# Reading a Binder Interface on a SnoaL-like Domain

The target is a SnoaL-like domain-containing protein from Actinomycetes.

Target sequence: MVGFAGLWSRDGIIEFPFATANYPQRVEGRDAIENYLCDYPDLADVQTINDQTVHNTTDPDVVVVEFEVAGVVVRTGRPYQMRYIAVVTARDSEITRYRDYWSPQAAAEAFGGLEEFSAALISGESNA

Starting binder sequence: GSSKEFDKDFKRLKKLVKNLGPEQQAAFVNYVKFLRPEDIIEFVQEVLKEYDKKDFKNEEEKAKALIKIIKKVVKKLLKQ

A model of the two together, with the target as the first chain:
Amino acid sequence: MVGFAGLWSRDGIIEFPFATANYPQRVEGRDAIENYLCDYPDLADVQTINDQTVHNTTDPDVVVVEFEVAGVVVRTGRPYQMRYIAVVTARDSEITRYRDYWSPQAAAEAFGGLEEFSAALISGESNA
Amino acid sequence: GSSKEFDKDFKRLKKLVKNLGPEQQAAFVNYVKFLRPEDIIEFVQEVLKEYDKKDFKNEEEKAKALIKIIKKVVKKLLKQ
Repeated sequence: MVGFAGLWSRDGIIEFPFATANYPQRVEGRDAIENYLCDYPDLADVQTINDQTVHNTTDPDVVVVEFEVAGVVVRTGRPYQMRYIAVVTARDSEITRYRDYWSPQAAAEAFGGLEEFSAALISGESNA
Repeated sequence: GSSKEFDKDFKRLKKLVKNLGPEQQAAFVNYVKFLRPEDIIEFVQEVLKEYDKKDFKNEEEKAKALIKIIKKVVKKLLKQ
């Protein structure tokens, strides 16, 4: 299977700036990003993506994206609805940094608690 | 589908996306990062099929159409 992690640069990263200390803080490198993206459906079954709005910044390489995601948490069957802000840096036609801002409180409510949310991320097999 | 035919289609779509500006690349990533792995073949094939049905005046119209098609196909696939 071939995913779209090839849109990231070789040393590209995904970061989770609002994650608490008990959660992964980042995913470093194209190979780790591919694993993260391939494993995400085992955590949350996303059914809708709404309200994507892209904002330019004074840096032509940096954009801010707002969007909403809804679906179901796979392990618990609980409703999953979150709003995101992503700060995306792209250089030389590749993504170098994707900062994934989400509410830890909203994630905890969807997964049944912060400890359960952390455990779900670890059990995703690509959380190394 | 044939793995050689799919590899050609996948490379073509990636090239189209890499020719987009940062705004459209970011939008693309956010639409596709939630796709299930089993849906990737259908996603690529349907996007290119719909894209190839249209004639465009310029590169800006091509980019806008591509993102609109991607949005539509992803929404379909996520709904099952």

Every structure and every verdict on binding here is computed, not measured at the bench.

## Helix 4, and a first look at helix 2

How does the K71E variant bind the target compared with the incumbent, which for now is the starting design? It is predicted to bind more tightly. Position 71 lies on the binder's helix 4, and neither the old lysine nor the new glutamate holds a steady contact with the target. Elsewhere, binder N30 loses a hydrogen bond to target Q52, and V32 stops packing on target F4. The contacts therefore don't explain the gain. K71E is carried forward.

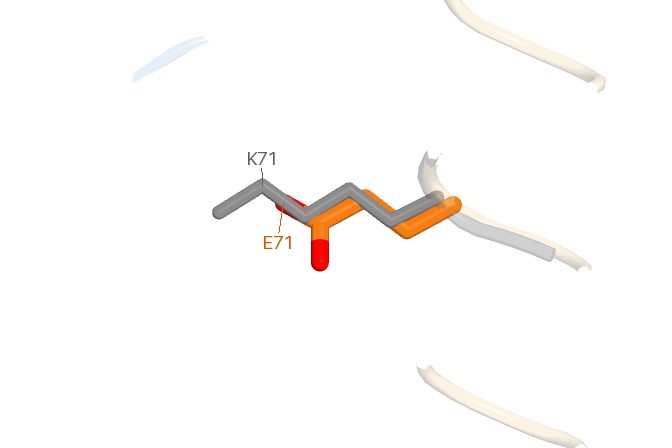
Close-up of K71E, with the old side chain in gray and the new one in orange; target residues would be blue, but none is close enough to be drawn. Only one of the repeated predictions is pictured each time, with dashes for its possible hydrogen bonds; a bond that most other predictions lack is treated as absent in the text.

Would N30D damage the interface between binder and target? Yes, binding is predicted to suffer badly. N30 sits on the binder's helix 2, where it packs against target F67 and Y98 and hydrogen-bonds to Y98. The model cannot place D30 with any confidence, so none of those contacts can be counted on. A likely reason is that aspartate brings a negative charge to a largely aromatic patch. The incumbent keeps N30.

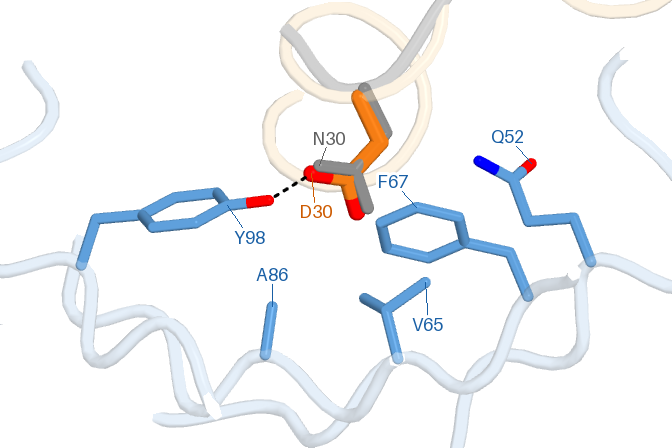
Close-up of N30D, with target residues Q52, V65, F67, A86 and Y98.

## Helix 1, then helices 3 and 4

Would one anticipate the K14T variant to bind the target less well than the incumbent? No; the prediction is for better binding. K14, on the binder's helix 1, lies against target F4. The shorter, uncharged T14 packs instead on target G6 and L7. Nearby, binder K18 now packs on S93, N30 hydrogen-bonds to Q52, and V32 packs on F4. Perhaps a small neutral side chain simply suits this spot better than a long charged one. K14T joins the incumbent.

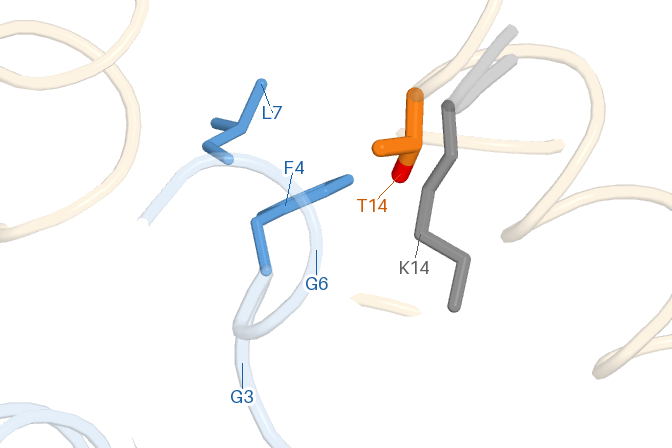
Close-up of K14T, with target residues G3, F4, G6 and L7.

Consider I40A, on the binder's helix 3. Does it raise, lower or preserve binding to the target? The prediction is that it raises it. In the incumbent, I40 has no steady target contact, and A40 only grazes target V2. So little changes at the surface that the contacts leave the improvement unexplained. I40A is carried forward.

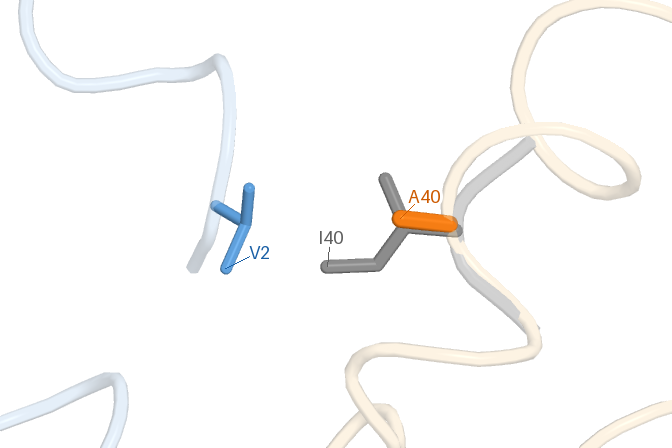
Close-up of I40A, with target residue V2.

Gain, loss or no change from V74F? A large loss, by prediction. V74 is on the binder's helix 4 and has no steady contact with the target, whereas F74 reaches target I49. Binder K33 also picks up a salt bridge with target D100. Against that, three packing contacts disappear: L13 on F4, N30 on Y98 and V32 on M1. The bulkier ring may disturb how the rest of the binder settles, so that one new contact costs several old ones. The incumbent keeps V74.

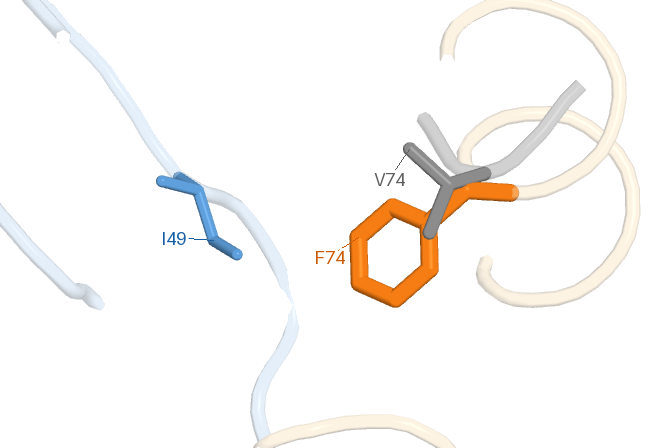
Close-up of V74F, with target residue I49.

## The middle of helix 2

How does the N30V + F34K variant bind the target beside the incumbent? Far more weakly, according to the prediction. Both positions are on the binder's helix 2. N30 hydrogen-bonds to target Q52 and Y98 and packs on F67 and Y98, while F34 is surrounded by Y40, V46, I49, F67 and V69. Neither V30 nor K34 gets a dependable placement. A charged lysine among mostly greasy residues is a plausible culprit, but the two mutations arrive together and the result can't be divided between them. Neither is kept.

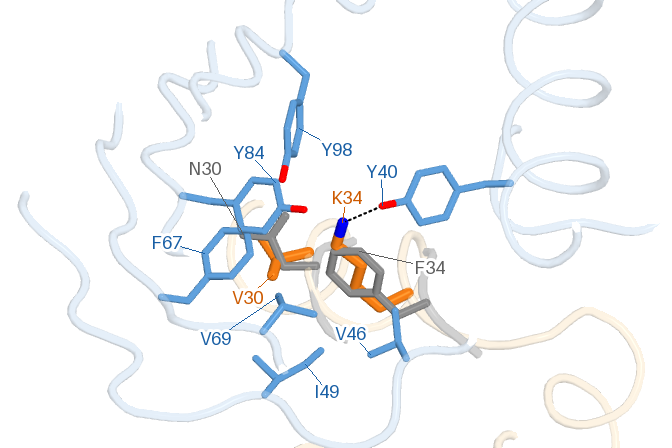
Close-up of N30V + F34K, with target residues Y40, V46, I49, F67, V69, Y84 and Y98.

Does F34M + P37M harm the interface? Yes, binding is expected to weaken. M34 keeps the packing on target Y40, V46, I49 and V69 but loses F67. At the start of helix 3, P37 packs on V2 and P41, and M37 packs on M1 and V2. Binder R36 gains a hydrogen bond to the backbone of P41, while K33 loses its hydrogen bond to Y98 and L13 its packing on F4. Methionine is greasy but not aromatic, which may matter beside F67, though the pair can't be untangled. The incumbent is unchanged.

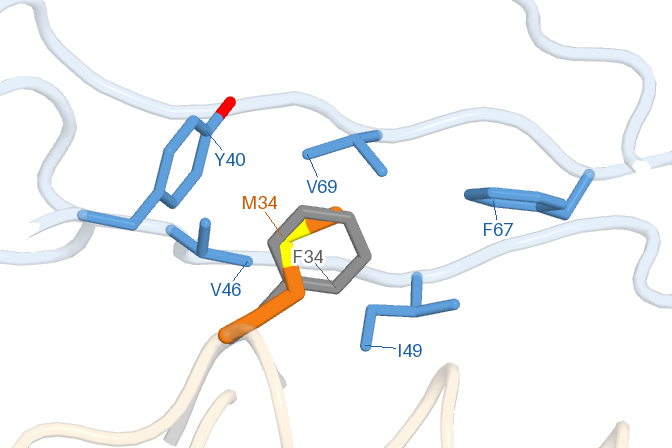
Close-up of the F34M part of F34M + P37M, with target residues Y40, V46, I49, F67 and V69.

Would one anticipate the N30A + A40I variant to bind less well than the incumbent? Yes, weaker binding is predicted. A30 still packs on target F67 but gives up Y98 and both hydrogen bonds, to Q52 and Y98. I40 gains ground, packing on V2 and F4 where A40 only brushed V2. Alanine is probably too small and too plain to replace what asparagine does, but since A40I changes at the same time, the blame stays shared. Neither mutation is kept.

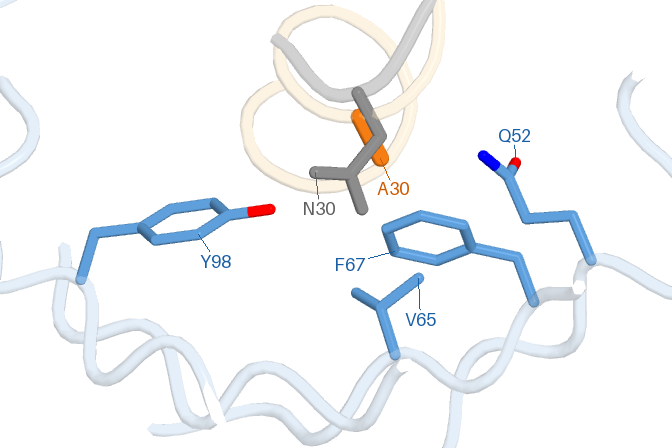
Close-up of the N30A part of N30A + A40I, with target residues Q52, V65, F67 and Y98.

## The early turns of helix 2

Consider E23S. Does it raise, lower or preserve binding to the target? It is predicted to preserve it. E23, near the beginning of the binder's helix 2, packs on target V54 and N56 and hydrogen-bonds to N56. S23 loses the packing but keeps the hydrogen bond. Both side chains are polar, and that shared bond may be most of what counts here. With no clear advantage, the incumbent stays as it is, with E23.

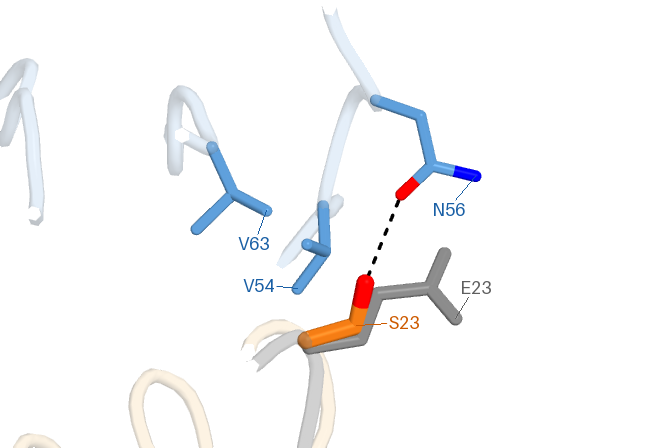
Close-up of E23S, with target residues V54, N56 and V63.

Gain, loss or no change from F28W? A loss, the model predicts. F28, on helix 2, packs on target F4 and L7, and W28 packs on the same two residues. The differences are around it: binder T14 lets go of L7, and K18 loses both its side-chain hydrogen bond to the backbone of G6 and its packing on S93. The backbones of K18 and L20 gain hydrogen bonds to S93, and P22 gains packing on D61. Tryptophan's extra size may push neighbors out of place. F28 remains in the incumbent.

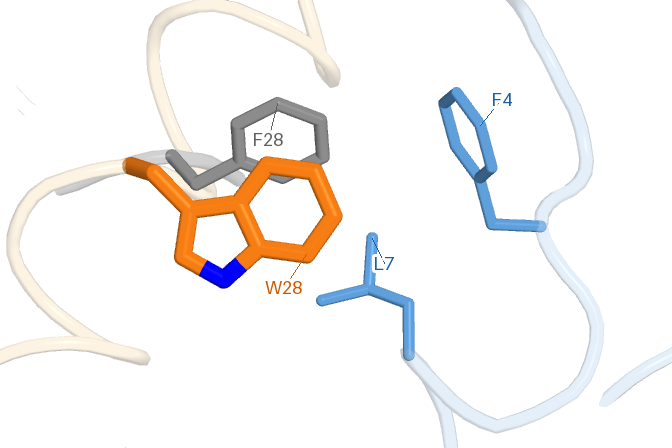
Close-up of F28W, with target residues F4 and L7.

How does the A27F variant bind the target compared with the incumbent? More weakly, by prediction. A27 only touches target Q52 lightly, while F27 packs on both Q52 and V54. Binder Q25 loses its packing on S93. More contact at the mutated position does not mean a better design, it seems; a large aromatic ring may gain little from a polar partner such as Q52. The incumbent keeps A27.

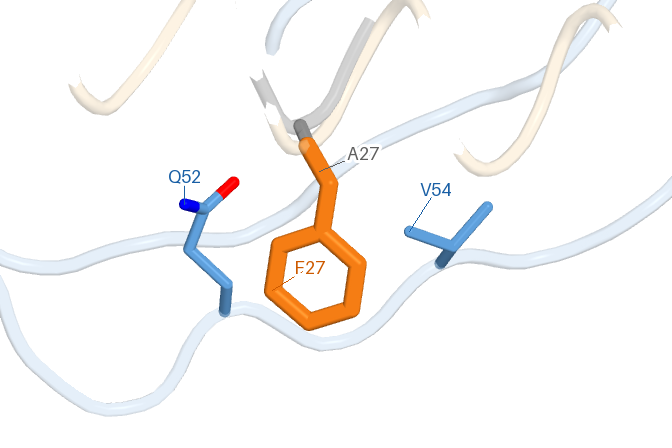
Close-up of A27F, with target residues Q52 and V54.

## From helix 2 into helix 3

Does N30I + V32L damage the interface? No, it is predicted to improve binding. I30 gives up N30's hydrogen bonds to target Q52 and Y98, but keeps the packing on F67 and Y98 and adds V65. L32 packs on F4 and L37, where V32 packed on M1 and F4. Binder A26 also gains V63. There are costs: K18 loses its salt bridge with E94, and K33 its hydrogen bond to Y98. A larger greasy surface facing greasy target residues probably helps, though the two mutations' shares are unknown. Both are carried forward.

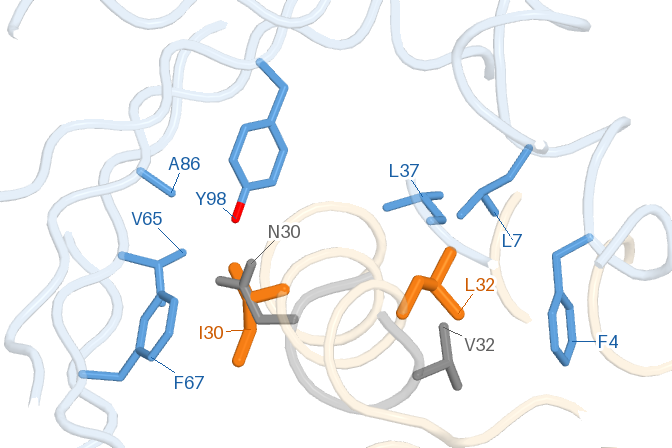
Close-up of N30I + V32L, with target residues F4, L7, L37, V65, F67, A86 and Y98.

Would one anticipate the L35T + P37F variant to bind less well than the incumbent? Yes, much weaker binding is predicted. L35, in the loop after helix 2, barely meets target P41, and T35 does no more. P37 packs on target C38, but F37 turns up against M1 instead. Elsewhere, A26 loses V63, F28 loses F4 and V29 loses V88, while F6 gains V2 and K33 gains L37. The larger ring at 37 may unsettle this junction, but L35T can't be cleared. Neither mutation is kept.

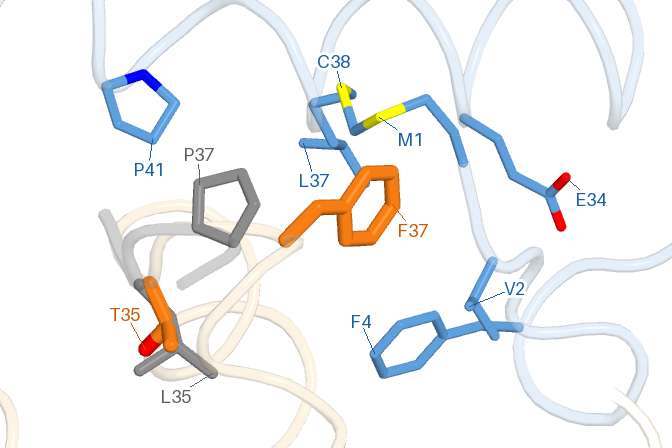
Close-up of L35T + P37F, with target residues M1, V2, F4, E34, L37, C38 and P41.

## The end of helix 4, and F34 again

Consider K11E + L78K. Does the pair raise, lower or preserve binding to the target? It is predicted to lower it sharply. Position 11, on helix 1, has no steady target contact with either residue. L78, near the end of helix 4, packs on target V46, Q47 and I49. K78 keeps only V46, adding a salt bridge with D45 and a hydrogen bond to the backbone of V46. The new polar contacts apparently don't repay the lost greasy packing, though this pair alone can't say which mutation does the harm. The incumbent stands.

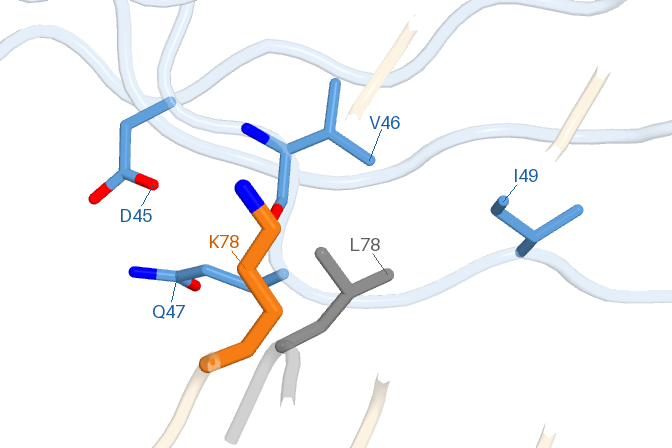
Close-up of the L78K part of K11E + L78K, with target residues D45, V46, Q47 and I49.

Gain, loss or no change from L78K by itself? A large loss is predicted. K78 again hydrogen-bonds to the backbone of V46 and packs on it, without Q47, I49 or, this time, a salt bridge to D45. As in the pair, binder A26 loses V63, V29 loses V88 and L32 loses L37. So L78K is enough to cause a large predicted drop without K11E, plausibly because a charged side chain replaces a greasy one. L78 stays.

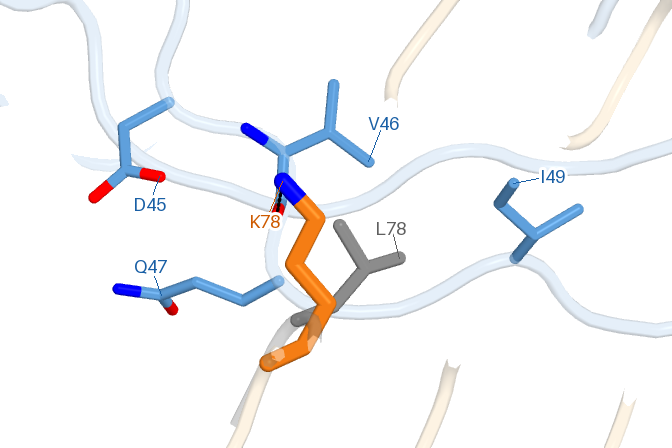
Close-up of L78K, with target residues D45, V46, Q47 and I49.

How does the F34I variant bind the target beside the incumbent? Much more weakly, the model predicts. F34 packs on target Y40, V46, I49, F67, V69 and Y84; I34 holds on to only V46 and I49. Isoleucine is greasy too, so greasiness alone doesn't seem sufficient, and the missing aromatic ring is the likely reason. F34 stays in the incumbent.

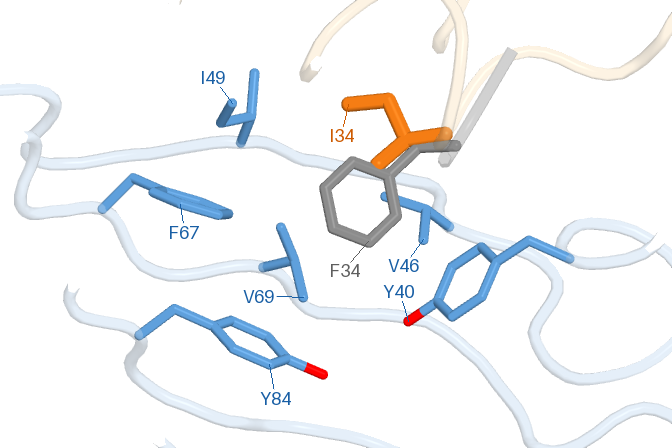
Close-up of F34I, with target residues Y40, V46, I49, F67, V69 and Y84.

## The finished interface

The overall best is the incumbent carrying K71E, K14T, I40A and N30I + V32L. It is predicted to bind far better than the starting design.

Final binder sequence: GSSKEFDKDFKRLTKLVKNLGPEQQAAFVIYLKFLRPEDAIEFVQEVLKEYDKKDFKNEEEKAKALIKIIEKVVKKLLKQ

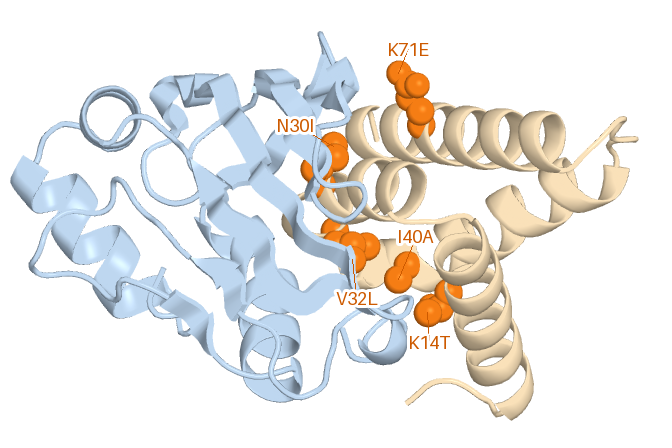
The whole final complex, with the target in pale blue, the binder in pale orange and the side chains that differ from the start as orange spheres.

## What this target wants from a binder

The predictions favor a greasy helix 2 laid across the target, with F34 at its heart. That position wants phenylalanine: isoleucine alone costs a great deal, and methionine and lysine also fare badly, though each comes with a second mutation. At 30, isoleucine against V65, F67 and Y98 looks best, with leucine at 32 reaching F4 and L37, but those two are only tested together. Aspartate at 30 is one to avoid.

F28 suits F4 and L7 better than tryptophan does, and position 27 is better left as alanine than filled with phenylalanine. At 23, glutamate and serine look interchangeable, as both can hydrogen-bond to N56. On helix 1, a small, neutral threonine at 14 is favored over lysine.

On helix 4, L78 should stay greasy to cover V46, Q47 and I49, and 74 should stay valine rather than phenylalanine. Alanine at 40 and glutamate at 71 are favored too, for reasons the contacts don't settle. Proline at 37 is the cautious choice, since both replacements fare worse, but always in company. Charge still has its place at the rim, where the final model pairs binder R36 with D45 and K33 with D100. What to avoid is charge within the greasy patch, and extra bulk added merely to gain another contact.